# Mutating a minibinder against a TonB C-terminal domain-containing protein

The target is a TonB C-terminal domain-containing protein from Gemmatimonadaceae.

Target sequence: MHTSSDRRFRRLSTAAAAVAFALCAAPRLVAAQEAVYGGEDLTSPPKLVSAAAAARLVARSFPEEMRKAGTGGTVQLQFVIGKDGKVEPSSIEVVQAPAPALGDAAKTVAEKMQFVPGKKDGSAVRARVQLPIVYKP

Starting binder sequence: SEEDRRLFRDLFTEGFRAILRRAREEPGKRREYRAQLRWFFYLFPDPDPEMAREIAESLPPEDRRVFRRAYRRRLRRLAA

Modelled complex:
């Protein structure tokens, strides 16, 4: 009685797993149009255009109620800096945050940061970096 | 401006310390954090010598040594 249902259920589970695998693979295909480099592969690393401008972005992004409540800490971000020195918005990941609101604030900072792009052998390349954003109430 | 200098110093100092803290907390990833620390130094425009001294003085002695080594290495690369 259950044998036929079990086979259909197992096939549905297999098909769901195949769909999930295909979805995971599809982002890789889109992102692979150009390689992304780590720091060890670069001859010239990316550099903030203006550290003061970045610091002002961080300060202004601090949610007011959290700052007044004394709730801060470090958000660890990971993102890709494109060949034009801009952060690729879809690449921004919050690796760790003390609270979701601080993670969200830090992402808005990353979206607005500007860099001198990283270079490999004289050519601008896409570079992945990790950057801690510290919120001090 | 004076406020811009303070914001830069604080951003750099706290980021630097956060990387070192993570390296101590996750010894299995120490190589990765050393690489991150090296590139962290390049992500910022060069602190002038007075700013570099202020940053170093704000750090515990152990972290201060790491900062001074990285800063001197940075200066040597700029001179080349």
């Amino acid at each position: 009685m259950h044998t036929s249902s079990d086979r259909r259920f197992r096939r549905l589970s297999t098909a769901a797993a195949a769909v999930a695998f295909a979805l995971c693979a599809a982002p890789r295909l889109v992102a692979a149009q150009e390689a992304v480099y780590g720091g060890e592969d670069l001859t010239s690393p990316p550099k903030l255009v203006s550290a003061a401008a970045a610091a002002r972005l961080v300060a202004r992004s601090f949610p007011e109620e959290m700052r007044k409540a004394g709730t801060g800490g470090t958000v660890q971000l990971q993102f890709v800096i494109g060949k034009d020195g801009k952060v690729e918005p879809s690449s921004i990941e919050v690796v760790q945050a003390p609270a979701p609101a601080l993670g969200d604030a830090a992402k808005t900072v990353a979206e607005k940061m500007q860099f001198v792009p990283g270079k490999k052998d004289g050519s601008a390349v896409r570079a992945r970096v990790q950057l801690p954003i510290v919120y001090k109430p | 401006s004076e406020e811009d200098r303070r914001l830069f110093r604080d951003l750099f100092t706290e980021g630097f310390r956060a990387i070192l803290r993570r390296a101590r907390e996750e010894p299995g990833k120490r190589r990765e954090y050393r690489a991150q620390l090296r590139w962290f130094f390049y992500l910022f425009p060069d602190p002038d010598p007075e700013m570099a001294r202020e940053i170093a003085e704000s750090l515990p002695p152990e972290d201060r040594r790491v900062f001074r080594r990285a800063y001197r290495r940075r200066l040597r690369r700029l001179a080349a």

All structures and effects on binding described here are computed predictions, not laboratory measurements.

## Trp39Gln

Suppose Trp39Gln were present. Would predicted binding be poorer?

No, it is far better. In the binder's second helix, Trp39 lies against the target's Gly39, Leu42 and Pro45 and hydrogen-bonds to the backbone of that glycine. Gln39 instead rests on target Val129 and hydrogen-bonds to the backbone of Gln130. A slim, polar side chain probably suits this exposed strand backbone better than a bulky ring.

Elsewhere, binder Leu7 and Leu11 gain contacts with target Ala52 and Ala51, respectively, and binder Tyr42 gains a backbone hydrogen bond with target Lys47. This candidate becomes the current lead.

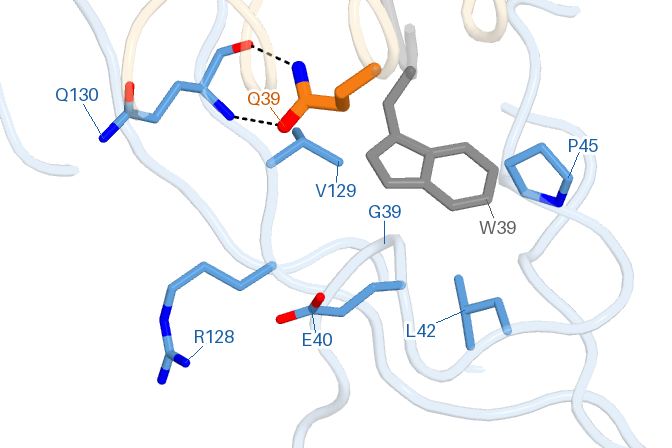
Trp39Gln near target Gly39, Pro45, Val129 and Gln130, with the old side chain in gray, the new one in orange and target residues in blue. These views use one predicted model apiece and draw its polar contacts as dashes; the description keeps to bonds found in a majority of the models.

## Leu43Phe

If you tried Leu43Phe, what outcome for binding would you anticipate?

The prediction is a steep decline. Leu43, in the binder's second helix, nestles against target Pro46 and Phe115, and its backbone hydrogen-bonds to that of Leu48. Phe43 keeps that bond and the Phe115 contact but trades Pro46 for Val129 and Leu131.

Meanwhile, binder Leu7 loses target Ala52 and Ala55, and binder Leu11 loses Ala51. In this version of the binder, fitting the ring may disturb the first helix. The current lead stays.

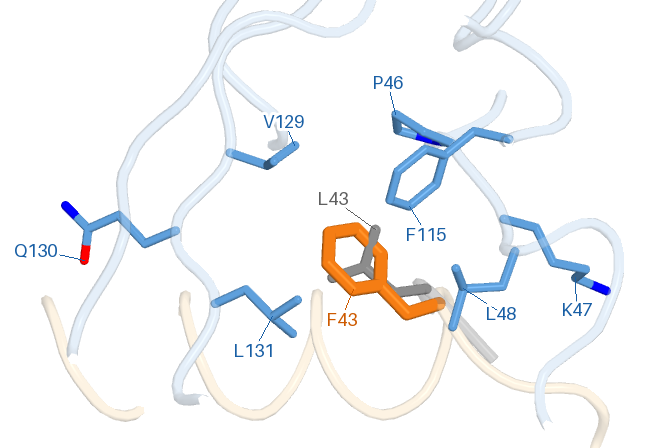
Leu43Phe among target Pro46, Leu48, Phe115, Val129 and Leu131.

## Glu3Arg

What does Glu3Arg do to binding?

It impairs predicted binding. Glu3, early in the binder's first helix, only grazes target Arg56, while Arg3 grazes Ala59. Binder Leu7 loses target Ala52 and Ala55, and binder Leu11 loses Ala51. Replacing a negative charge with a positive one near Arg56 could push this end of the helix away. The mutation is dropped.

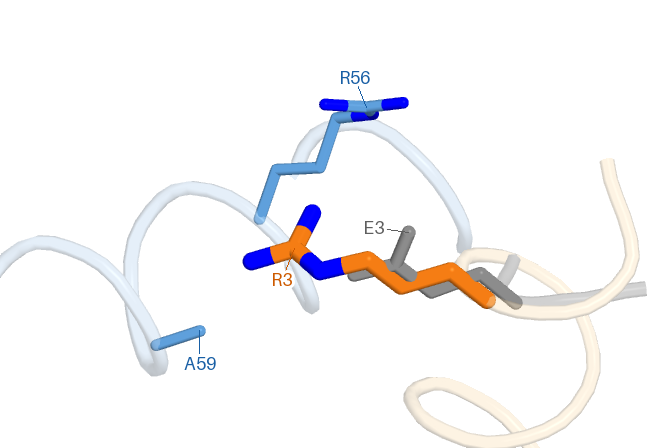
Glu3Arg near target Arg56 and Ala59, with the old binder superimposed on the new pose.

## Glu14Asn

What happens to affinity when Glu14Asn is introduced?

Predicted affinity rises. Glu14, in the binder's first helix, touches target Val134 and forms a salt bridge with Lys136. Asn14 keeps the Val134 contact and gives up the bridge.

The contacts alone do not explain the gain, though a shorter, neutral side chain may be easier to accommodate beside a hydrophobic valine. Asn14 joins Gln39 in the current lead.

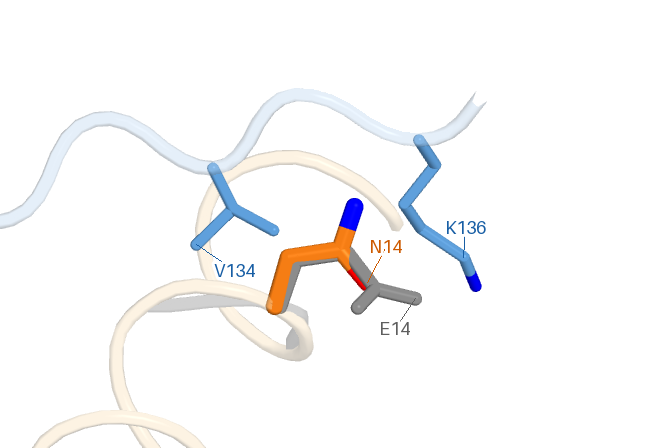
Glu14Asn beside target Val134 and Lys136.

## Gly15Leu

Suppose the binder carried Gly15Leu. Would it be expected to bind more poorly?

Yes, much more poorly. Gly15, in the binder's first helix, just brushes target Pro132 and Val134. Leu15 presses against both and against Leu131, but binder Phe40 loses its hold on Leu131 and Pro132. The leucine seems to compete with Phe40 for a hydrophobic surface that glycine leaves accessible. The current lead keeps Gly15.

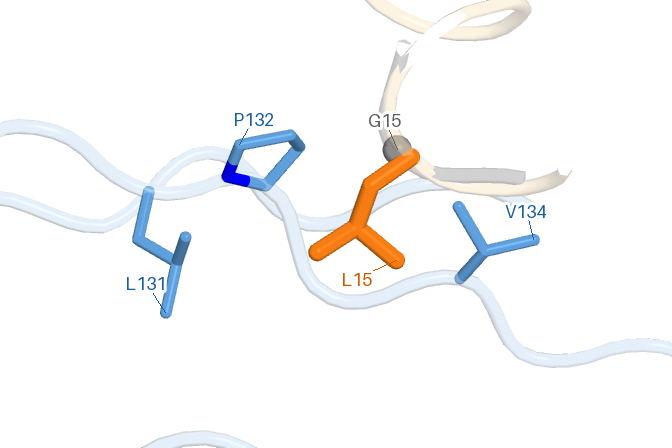
Gly15Leu next to target Leu131, Pro132 and Val134.

## Leu7Val and Tyr42Arg

If you tried Leu7Val with Tyr42Arg, what would you anticipate for binding?

A decline is predicted. In the binder's first helix, Leu7 spans target Ala52, Ala55 and Arg56, whereas the shorter Val7 reaches only the alanines. In the second helix, Arg42 preserves Tyr42's contact with target Pro45 and its backbone hydrogen bond with Lys47. Binder Leu11 loses target Ala54, while binder Arg22 gains a hydrogen bond to target Gln76.

Poorer coverage of the target helix could be responsible, as could a positive charge near Lys47, but the paired mutations cannot be judged separately. Neither is kept.

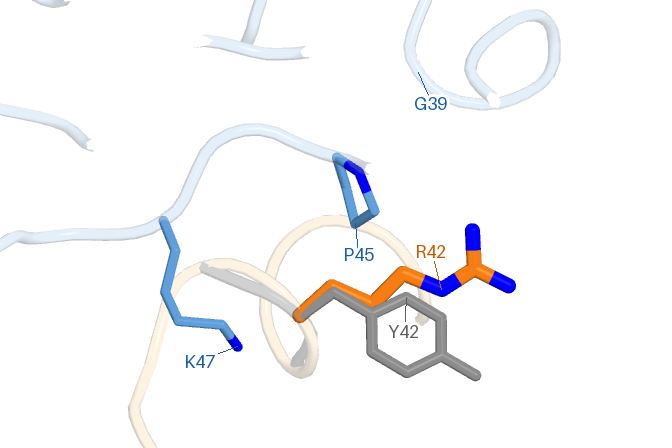
Tyr42Arg near target Gly39, Pro45 and Lys47.

## Ala18Met

How does Ala18Met affect binding?

It severely impairs predicted binding. Ala18, in the binder's first helix, sits lightly against target Thr74, Pro132 and Val134. Met18 makes firmer contact with Thr74 alone. The contacts hardly account for so large a drop, but a long side chain may lack room where the helix passes close to the target's strands. Ala18 stays.

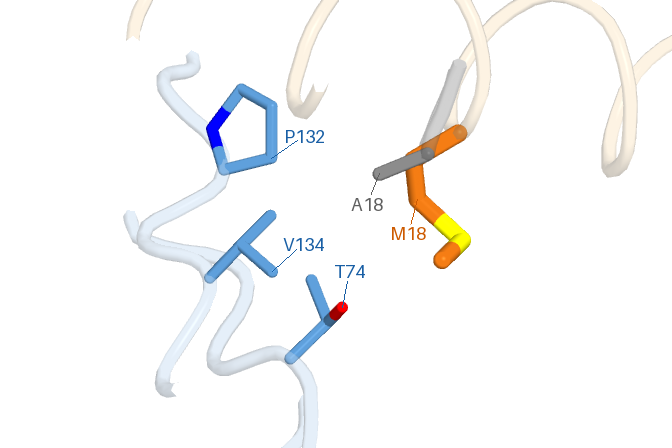
Ala18Met facing target Thr74, Pro132 and Val134.

## Leu11Val and Leu43Tyr

What happens to affinity when Leu11Val and Leu43Tyr are introduced together?

Predicted affinity falls sharply. Leu11, in the binder's first helix, covers target Ala51, Ala54 and Ala55, while Val11 reaches only Ala55. Binder Tyr43 keeps the backbone bond with target Leu48 but leaves Pro46 and Phe115 for Val129, Leu131 and a hydrogen bond to the Gln130 backbone.

Binder Gln39 loses its contacts with Val129 and Gln130, and binder Phe40 loses Leu131. The tyrosine appears to take Gln39's place on the strand, though either mutation could contribute to the fall. The current lead is unchanged.

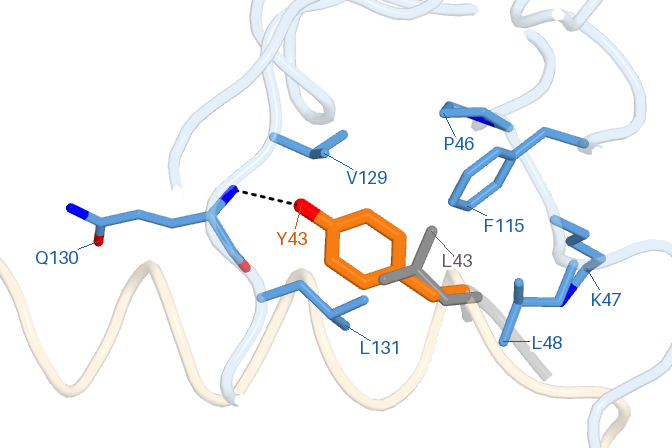
Leu43Tyr among target Pro46, Phe115, Val129, Gln130 and Leu131.

## Glu3Met and Leu11Val

Suppose Glu3Met and Leu11Val were both present. Would modelled binding be poorer?

Yes, it is poorer. Binder Glu3 has a faint contact with target Arg56, and Met3 finds no lasting partner. Binder Val11 again keeps target Ala55 but loses Ala51 and Ala54. Valine is probably too short to cover this alanine patch, although removing the acid near Arg56 may also matter. Both mutations are set aside.

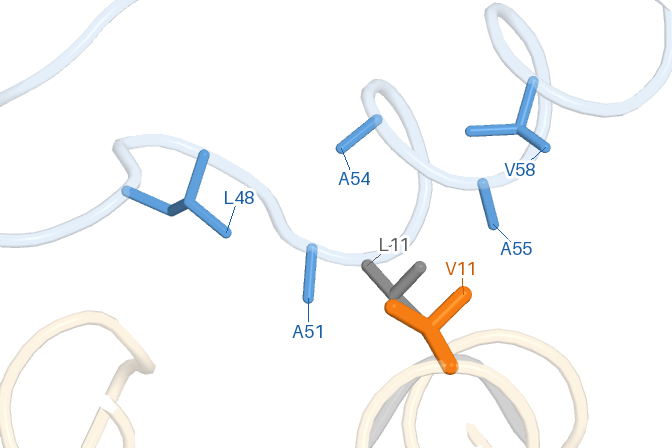
Leu11Val opposite target Ala51, Ala54 and Ala55.

## Leu43Tyr

If you tried Leu43Tyr alone, what outcome would you anticipate?

Predicted binding declines steeply. Binder Tyr43 retains the backbone bond with target Leu48 and again exchanges Pro46 and Phe115 for Val129 and Leu131. Binder Gln39 once more loses Val129 and its hydrogen bond to the Gln130 backbone.

The tyrosine is therefore enough for a large predicted loss without Val11, plausibly because its hydroxyl-bearing ring intrudes on Gln39's site. Leu43 remains.

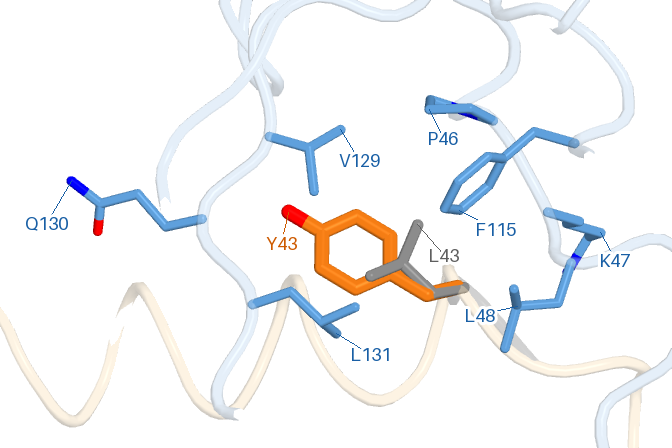
Leu43Tyr with target Pro46, Leu48, Phe115, Val129, Gln130 and Leu131.

## Phe8Ala and Tyr42Asp

What do Phe8Ala and Tyr42Asp together do to binding?

They enhance predicted binding. Phe8, in the binder's first helix, leans on target Ala51, whereas Ala8 only skims Ala51 and Ala52. Binder Asp42 keeps the tyrosine's contact with target Pro45 and its backbone hydrogen bond with Lys47.

Less bulk at position 8 may let the helices settle together, and a negative charge may suit the neighborhood of Lys47, although no salt bridge appears. Neither mutation can take sole credit. Both join Gln39 and Asn14 in the current lead.

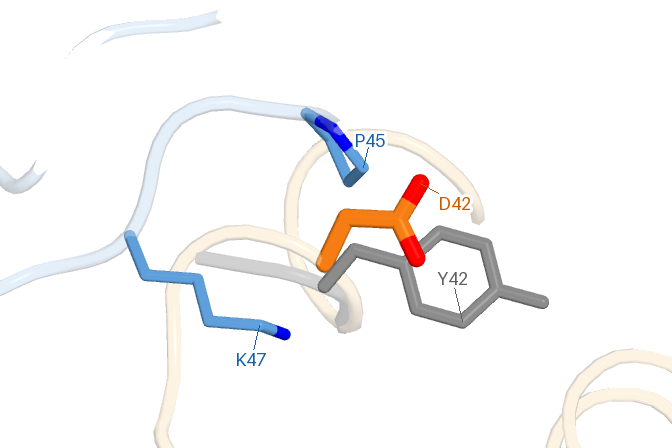
Tyr42Asp beside target Pro45 and Lys47.

## Arg73Ala

What happens to affinity when Arg73Ala is introduced?

Predicted affinity holds steady. Position 73 lies in the binder's fourth helix, where neither arginine nor alanine makes lasting contact with the target. That probably explains why removing the charge matters so little. The mutation is not carried forward.

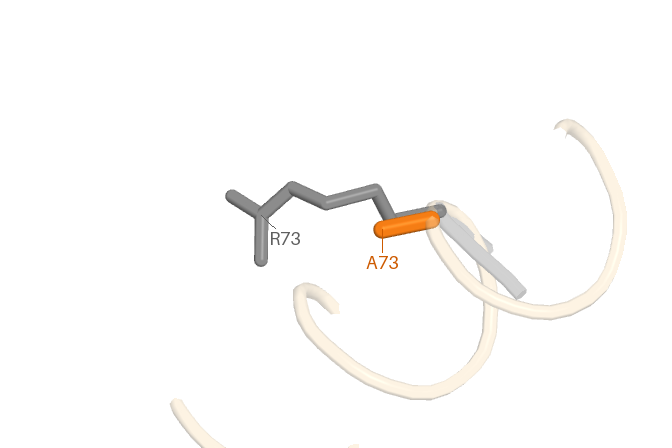
Arg73Ala, with no target residue near enough to be drawn.

## Gln36Ile and Leu43Phe

Suppose the binder had Gln36Ile and Leu43Phe. Would predicted binding suffer?

No, it is about as good as before. In the binder's second helix, Ile36 touches target Gln130 just as Gln36 does. Binder Phe43 now keeps leucine's contacts with target Pro46 and Phe115 and its backbone bond with Leu48, while also resting against Leu48, Val129 and Leu131.

The ring's earlier penalty thus seems to depend on its surroundings. Either Ile36 or the mutations adopted since could help accommodate it. The extra contacts bring no net gain, and the current lead stays.

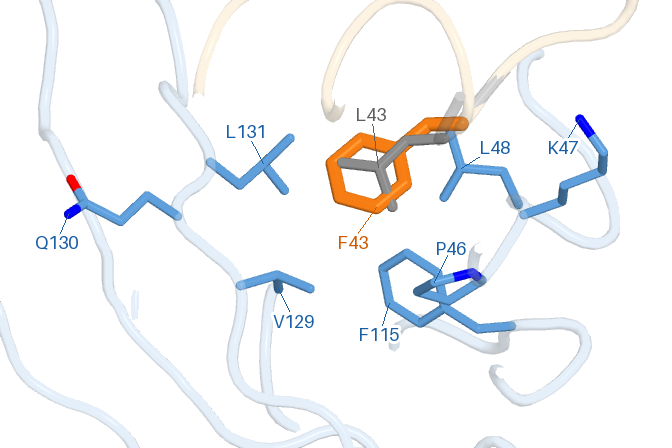
Leu43Phe surrounded by target Pro46, Leu48, Phe115, Val129 and Leu131.

## Asp10Glu and Ala35Leu

If you tried Asp10Glu with Ala35Leu, what would you anticipate?

Essentially no change in binding is predicted. These positions lie in the binder's first and second helices, respectively, and neither engages the target consistently before or after mutation. Binder Arg22 gains a hydrogen bond to target Gln76, without evident benefit. Neither mutation is adopted.

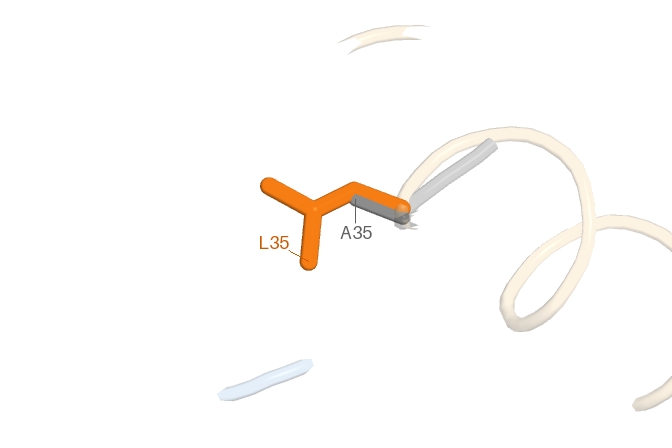
Ala35Leu, with no target residue close enough to show.

## Arg22Gln

What does Arg22Gln do to binding?

It leaves predicted binding about the same. Arg22, in the binder's first helix, hydrogen-bonds to target Gln96. Gln22 keeps that bond and also touches and hydrogen-bonds to target Gln76. Amides pair readily, but such bonds may gain little over bonds to water. The current lead retains Arg22.

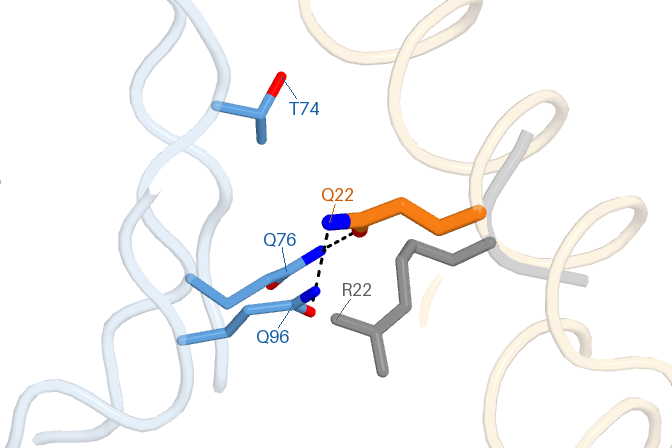
Arg22Gln near target Thr74, Gln76 and Gln96.

## Leu43Phe and Pro45Ser

What happens to affinity when Leu43Phe and Pro45Ser are introduced?

Predicted affinity barely moves. Binder Phe43 again preserves leucine's contacts and adds side-chain contact with target Leu48, Val129 and Leu131. The binder's Pro45, in the loop after its second helix, only brushes target Leu48, and Ser45 has no stable contact.

Phe43 is now tolerated alongside different partners, which suggests that the mutations already in the current lead accommodate it, though it is not tested alone in this background. The pair is not kept.

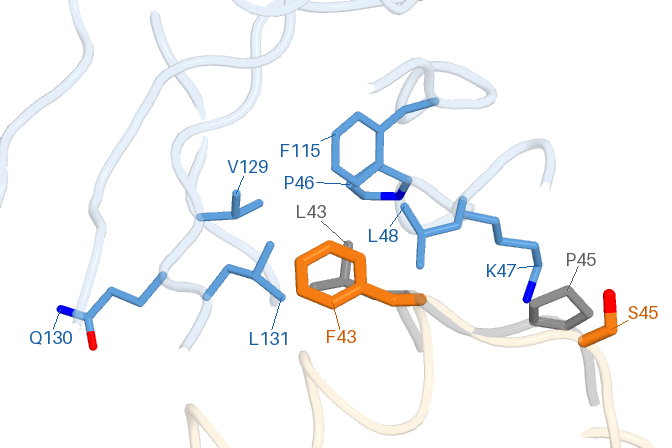
Leu43Phe and Pro45Ser with target Pro46, Leu48, Phe115, Val129 and Leu131.

## Arg22Val

Suppose Arg22Val were present. Would the binder be expected to bind more poorly?

No, it is predicted to do about as well. Binder Val22 loses arginine's hydrogen bond to target Gln96 and makes no lasting contact in its place. Since neither adding nor removing hydrogen bonds here shifts the prediction much, this position appears to contribute little. The current lead stands.

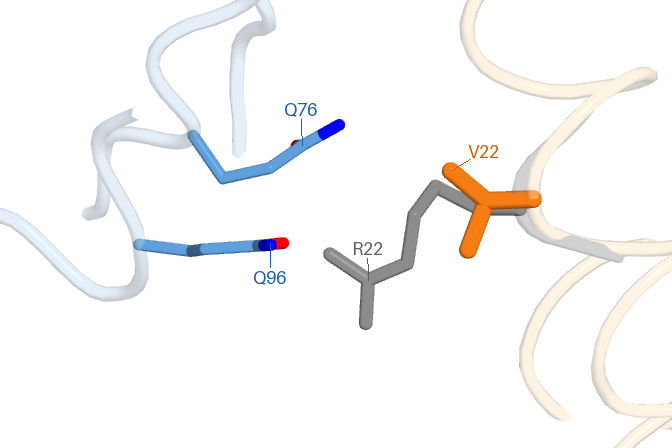
Arg22Val near target Gln76 and Gln96.

## Leu11Phe and Phe44Tyr

If you tried Leu11Phe with Phe44Tyr, what outcome would you anticipate?

Predicted binding is essentially unchanged. Binder Phe11 keeps target Ala54 and Ala55 and exchanges Ala51 for Leu48. In the binder loop after the second helix, Phe44 touches target Leu48 and Ala51, while Tyr44 touches only Ala51. Binder Asp42 loses its backbone hydrogen bond with target Lys47.

The rings may simply share out the same hydrophobic surface differently, with gains offsetting losses. Neither mutation is kept.

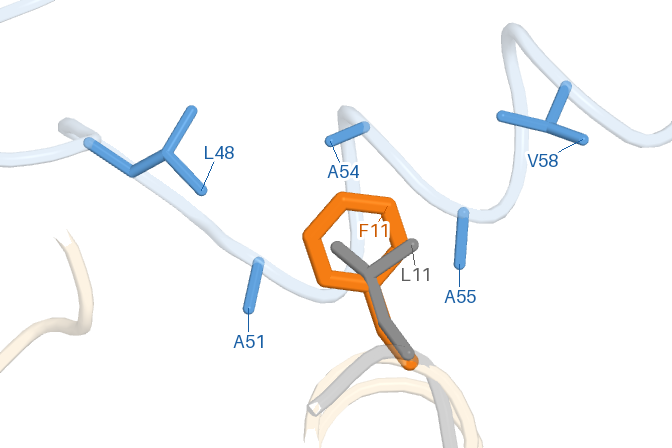
Leu11Phe facing target Leu48, Ala51, Ala54 and Ala55.

## What this target wants from a binder

The best design carries Phe8Ala, Glu14Asn, Trp39Gln and Tyr42Asp. It is predicted to bind far better than the starting binder, and its interface is modelled with confidence.

Final sequence: SEEDRRLARDLFTNGFRAILRRAREEPGKRREYRAQLRQFFDLFPDPDPEMAREIAESLPPEDRRVFRRAYRRRLRRLAA

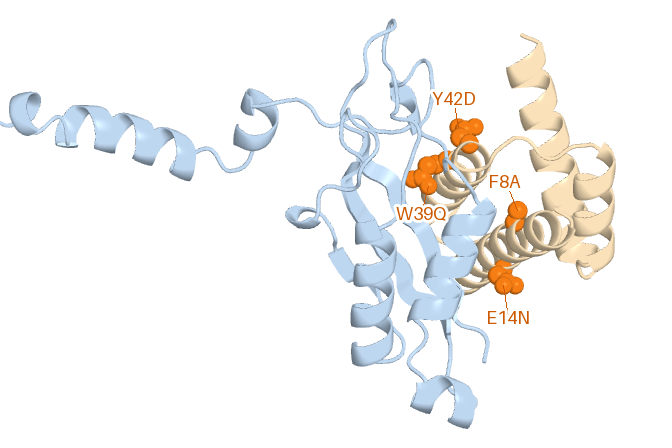
The whole final complex, with the target in pale blue, the binder in pale orange and side chains that differ from the start as orange spheres.

Along the target helix, the predictions favor hydrophobic side chains at binder positions 7 and 11 that are long enough to cover its alanines. Leucine serves at both, and every candidate with valine at either declines, though always with a second mutation. Binder Asp4 forms a salt bridge with target Arg56, and Glu3 is preferred to arginine nearby.

Along the target strands, the predictions favor glutamine at binder position 39, the largest modelled gain, where it bonds to the Gln130 backbone. They prefer neutral Asn14 to glutamate beside target Val134, and small residues at binder positions 15 and 18. Binder Phe40 covers target Leu131 and Pro132, with Ile19 also on Pro132.

At the target loops, binder Leu43 fits against Pro46 and Phe115 and bonds to the Leu48 backbone, while binder Phe44 covers target Leu48 and Ala51. Phenylalanine at 43 is at best neutral. Binder Asp42, beside target Pro45 and Lys47, is favored as a pair with Ala8. The changes tried at binder positions 10, 22, 35 and 73 matter little.

Above all, the predictions favor avoiding added bulk at 15 and 18, tyrosine at 43 and tryptophan at 39. A new contact seems to be worth little if it displaces a well-placed neighbor.